Scientist: Which surface of the target, an archaeal DUF4258 domain-containing protein, does this nanobody cover?

Target: MIINEVSIRNPIKKKLRFKHGINEEEINEVLLNNKPIFKKSRGLYLSIGFKQKYLTIIFSYDKINKMANIITAYPSSKWQINLYKEMKK

Starting nanobody: QVQLVESGGGLVQPGGSLRLSCVASGFTIRLSDMNWFRQAPGKEREFVAGVLVIFNLKYYADSVKGRFTVSRDDAKNTVYLQMNSLKPEDTGVYYCKRIDLITEETLWGQGTQVTVSS

Colleague: It covers several strands and their flanking helices, where hydrophobic side chains lie among lysines and an arginine. CDR2 lies against target Leu46, Trp79 and Leu83, CDR1 meets target Arg42, and CDR3 reaches target Ile58, Ile71 and Tyr74. Numbering is sequential along each chain, not an antibody scheme. All structures and binding effects here are a model's predictions, not measurements.

Scientist: Is swapping binder Tyr59 to Met likely to hurt the interaction?

Colleague: No, predicted binding stays about the same, so the starting design remains the incumbent, our best so far. Methionine rests against target Trp79 as tyrosine does, suggesting that an aromatic ring is not essential here.

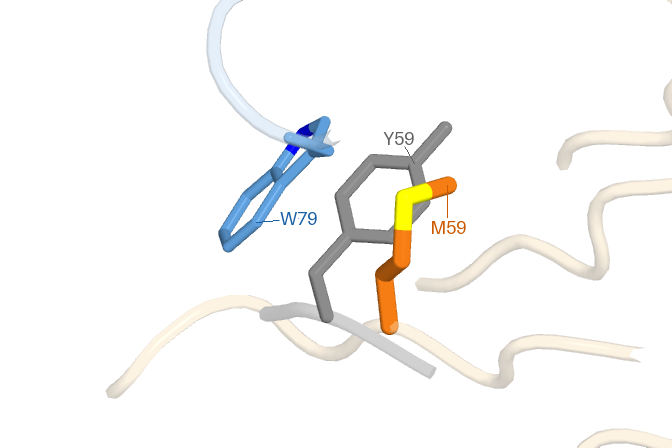
Tyr59 to Met beside target Trp79, with the old side chain gray, the new one orange and target residues blue. These views use one predicted model apiece and draw its polar contacts as dashes; only those that persist from model to model count as bonds in the text.

Scientist: Suppose Arg30 goes to Gly and Leu52 to Lys. What happens to binding?

Colleague: It is predicted to decrease. Glycine removes a positive charge near target Arg42 but only grazes that residue. Lys52 keeps target Trp79 and loses Gln80, while neighboring hydrophobic contacts disappear. A charge in this greasy patch may be costly, though either swap could be responsible.

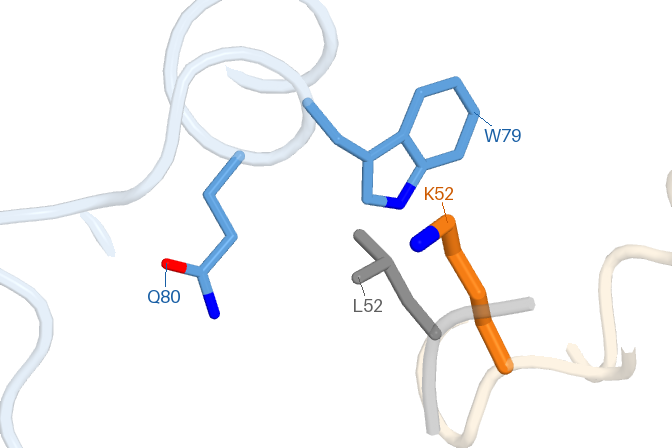
Leu52 to Lys, with target Trp79 and Gln80.

Scientist: How would you describe the impact of Leu31 to Tyr?

Colleague: Negative, by the prediction. Leucine lies against target Arg42, whereas the tyrosine variant cannot be placed reliably. The larger ring may not fit, but there are no dependable contacts to confirm that.

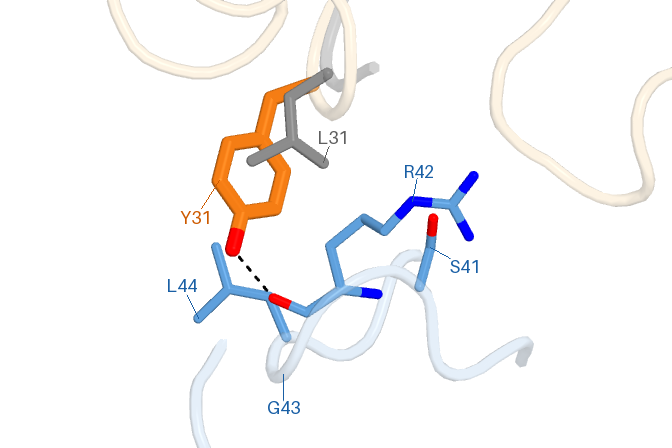
Leu31 to Tyr, with target Ser41, Arg42, Gly43 and Leu44.

Scientist: Could Leu52 to Thr with Tyr59 to Gln weaken the interaction?

Colleague: Yes, the model expects it to. Both original residues touch target Trp79, and the variant's placement is uncertain. Smaller, more polar side chains plausibly cover the tryptophan less well.

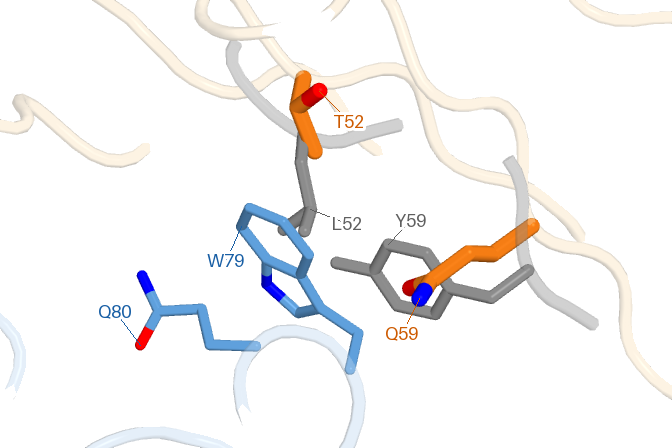
Leu52 to Thr and Tyr59 to Gln, with target Trp79 and Gln80.

Scientist: Does Phe55 to Asn with Tyr59 to Arg leave binding better or worse than the incumbent's?

Colleague: Worse, as modelled. Phe55 reaches target Lys39, Leu83 and Met87, but asparagine keeps only Lys39. Arg59 still touches target Trp79. Lost hydrophobic coverage is a reasonable explanation, although the arginine may contribute.

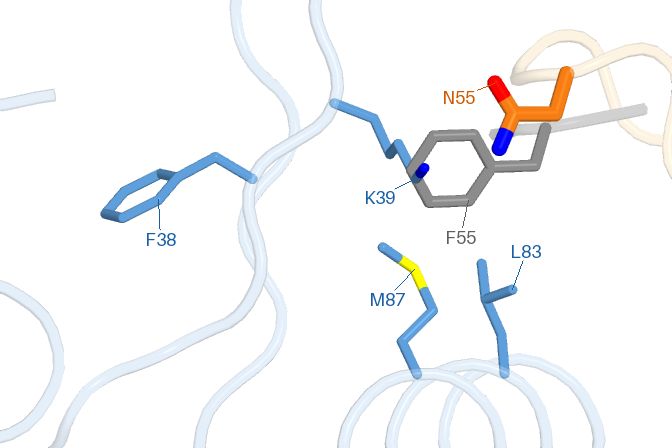
Phe55 to Asn, with target Phe38, Lys39, Leu83 and Met87.

Scientist: Rank Leu101 to Ile plus Thr103 to Val against the incumbent.

Colleague: Their predicted binding looks equivalent, so the incumbent stays. Position 101 trades a backbone hydrogen bond to target Tyr74 for contact with Ile58, and valine, like threonine, only brushes target Lys19. The binder also shifts, gaining a hydrogen bond to target Ser41 while Leu52 leaves target Trp79. These exchanges may cancel.

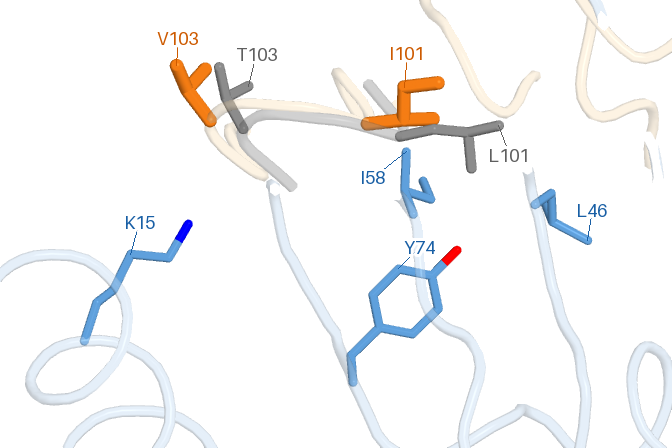
Leu101 to Ile and Thr103 to Val, with target Lys15, Leu46, Ile58 and Tyr74.

Scientist: Would Tyr59 to Arg with Thr103 to Pro hurt?

Colleague: Yes, predicted binding falls sharply, and no trustworthy arrangement emerges. Arginine puts a charge where tyrosine meets target Trp79, and proline constrains the CDR3 backbone. This pair alone cannot separate their effects.

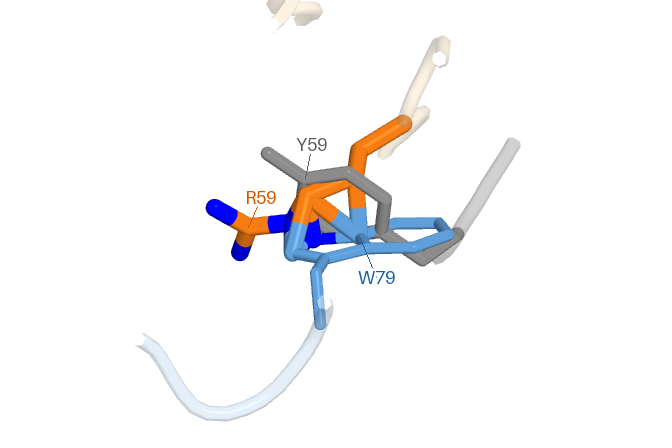
Tyr59 to Arg, with target Trp79.

Scientist: What happens with Leu52 to Pro and Leu57 to Arg?

Colleague: Binding is expected to decrease. Arg57 exchanges leucine's contact with target Leu83 for a salt bridge to Glu86, while Pro52 has no lasting hold on the target. The salt bridge apparently cannot offset lost hydrophobic contact or possible loop distortion.

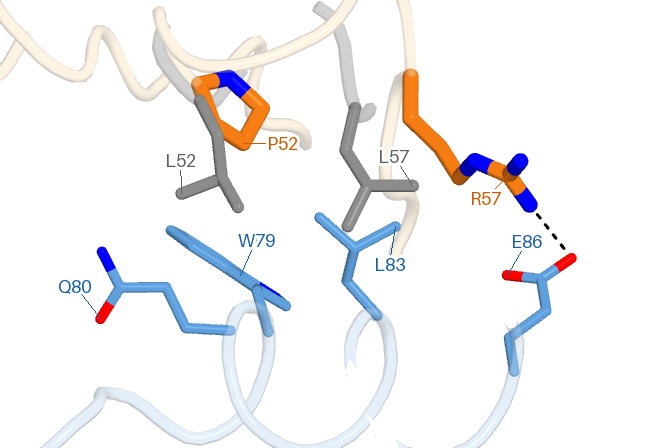
Leu57 to Arg and Leu52 to Pro, with target Trp79, Gln80, Leu83 and Glu86.

Scientist: And the impact of Thr103 to Pro alone?

Colleague: Most likely negative, with the modelled placement again uncertain. Threonine hardly meets target Lys19, so I suspect the backbone: proline restricts its shape and removes its amide hydrogen. The drop is smaller than with Arg59 included, suggesting that the arginine adds a cost.

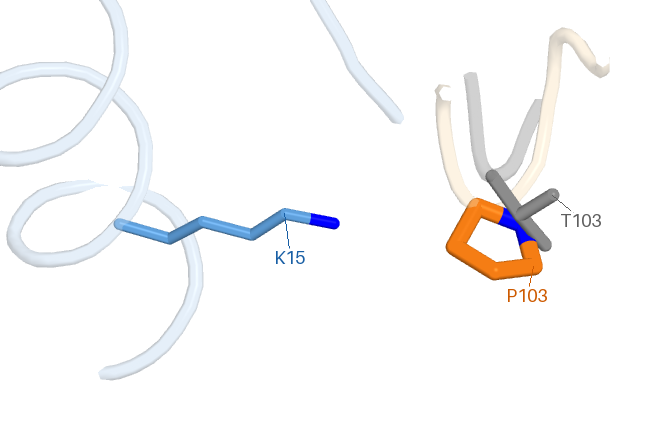
Thr103 to Pro, with target Lys15.

Scientist: Could Leu52 to Arg with Leu101 to Ala weaken binding?

Colleague: Yes, severely, according to the prediction. Leu52 touches target Trp79 and Gln80, and Leu101's backbone bonds to target Tyr74, but the variant finds no reliable position. Adding charge to one loop while removing hydrophobic bulk from another may undermine both.

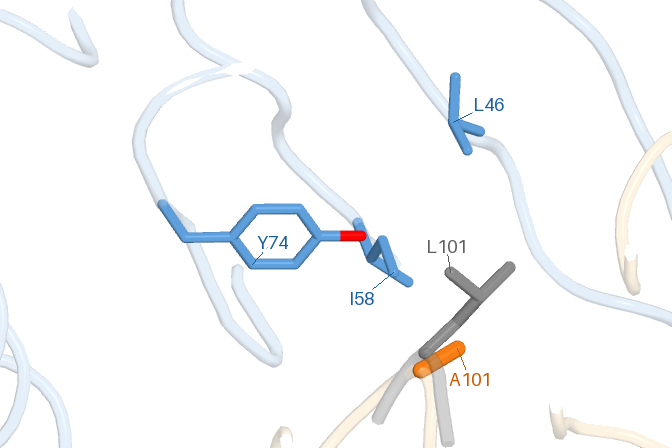
Leu101 to Ala, with target Leu46, Ile58 and Tyr74.

Scientist: Is binding better or worse with Ile54 to Leu and Leu101 to Ile?

Colleague: Better in the model, making this the incumbent. Leu54 keeps target Leu46, Ile48 and Leu83 but lets go of Lys39. Ile101 retains the backbone bond to target Tyr74 and adds contacts with Leu46 and Ile58. Different branching may fit these strands more snugly, but Ile101 also appears in an earlier neutral pair, so neither swap earns sole credit.

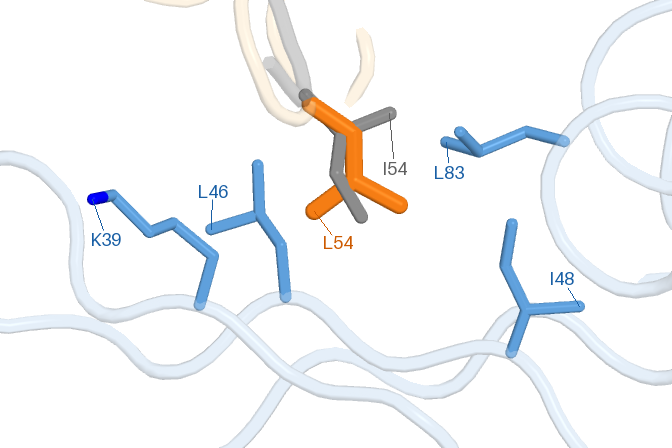
Ile54 to Leu, with target Lys39, Leu46, Ile48 and Leu83.

Scientist: Which binds more strongly, that incumbent or a variant with Leu52 to Ile and Phe55 to Val?

Colleague: The incumbent, by prediction. The binder shifts, with position 52 leaving target Trp79 and Gln80 for Leu46. Val55 keeps target Lys39 and gains Lys40 and Leu46, but loses Met87. Both swaps are hydrophobic, so shape and reach probably matter too.

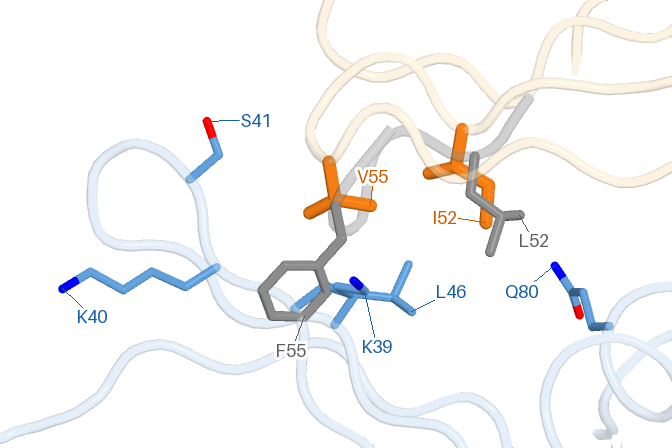
Phe55 to Val and Leu52 to Ile, with target Lys39, Lys40, Ser41, Leu46 and Gln80, the old binder overlaid on the new pose.

Scientist: Is Arg30 to Ile likely to hurt?

Colleague: No, it is predicted to help, and this becomes the incumbent. Isoleucine keeps contact with target Arg42 without bringing a like charge, which plausibly relieves repulsion. Unlike glycine, it also offers a side chain to lean on. The binder shifts: Leu54 gains a backbone hydrogen bond to target Ser41, and Phe55 now lies along the target strands.

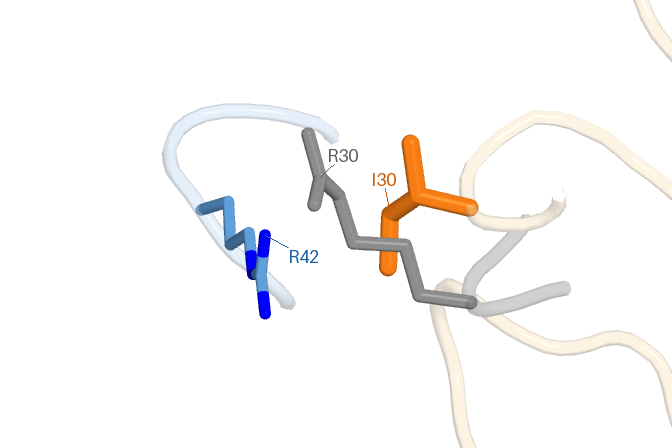
Arg30 to Ile, with target Arg42.

Scientist: What happens if Phe55 goes to Pro?

Colleague: Predicted binding drops steeply, with no dependable placement. The incumbent's phenylalanine spans target Lys39, Lys40, Ser41, Leu44, Tyr45 and Leu46. Proline probably cannot cover that stretch and may bend CDR2 out of shape.

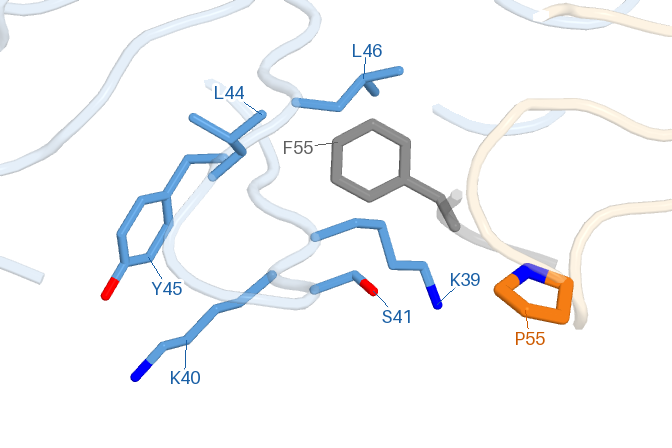
Phe55 to Pro, overlaid on the earlier pose, with target Lys39, Lys40, Ser41, Leu44, Tyr45 and Leu46.

Scientist: How would you describe Leu54 to Val with Glu104 to Ile?

Colleague: The computed effect is negligible, so neither is kept. Val54 preserves the backbone bond to target Ser41 but loses Leu44. Ile104 replaces a hydrogen bond to target His20 with nonpolar contact against His20 and Tyr74. Binder Asp33 and Tyr59 gain hydrogen bonds to target Trp79, perhaps balancing the losses.

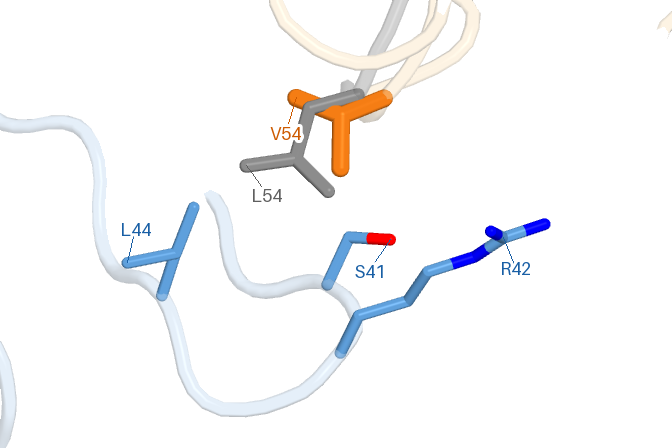
Leu54 to Val, with target Ser41, Arg42 and Leu44.

Scientist: Could Leu52 to Met with Leu57 to Ile weaken the interaction?

Colleague: Unlikely; the prediction is stronger binding, and both swaps are kept. Met52 holds target Trp79 and adds Leu46, perhaps because its long, flexible chain can span them. Ile57 keeps target Trp79 and Leu83 while releasing Lys39. Binder Tyr59 also gains a hydrogen bond to that tryptophan. The credit belongs to the pair.

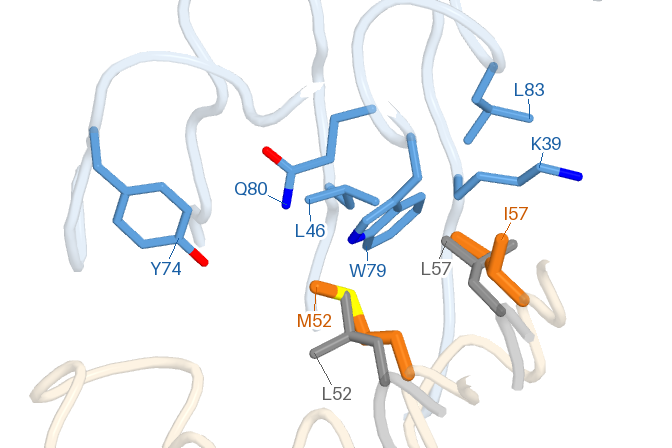
Leu57 to Ile and Leu52 to Met, with target Lys39, Leu46, Tyr74, Trp79, Gln80 and Leu83.

Scientist: Which design is best overall?

Colleague: This last one, carrying Ile30, Met52, Leu54, Ile57 and Ile101. Its predicted binding is far better than the starting design's, and its interface is modelled with confidence.

Final nanobody: QVQLVESGGGLVQPGGSLRLSCVASGFTIILSDMNWFRQAPGKEREFVAGVMVLFNIKYYADSVKGRFTVSRDDAKNTVYLQMNSLKPEDTGVYYCKRIDIITEETLWGQGTQVTVSS

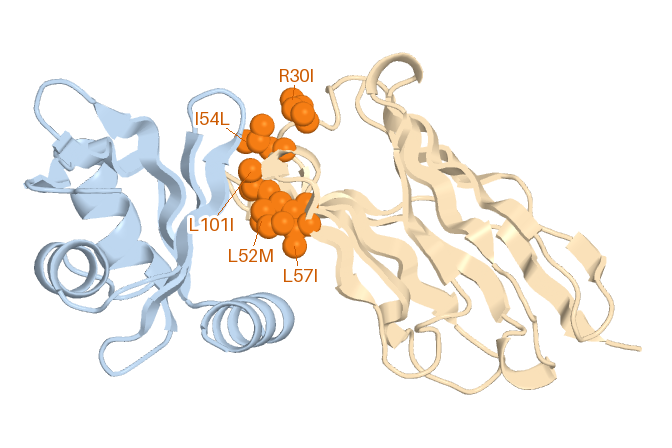
The final complex, with the target pale blue, the binder pale orange and side chains that differ from the start as orange spheres.

Scientist: So what does this target want from a binder?

Colleague: The predictions favor well-fitted hydrophobic side chains backed by hydrogen bonds. In CDR2, that means Met52 and Ile57 around target Trp79, broad Phe55 across the strands, and Leu54 with its backbone bonded to target Ser41. Position 59 suits tyrosine, with methionine comparable in the starting design. In CDR1, uncharged Ile30 is favored beside target Arg42.

In CDR3, Ile101 and Ile102 cover target Ile58, and the backbone bonds to target Lys15, Lys19 and Tyr74. Glu104 adds a salt bridge to target Lys19, though it appears replaceable.

The predictions argue against arginine at binder position 30, tyrosine at 31, and proline at 55 or 103. Less certainly, because those swaps come in pairs, they also disfavor positive charges at 52, 57 and 59, and small or polar replacements for the hydrophobic residues at 52, 55 and 101.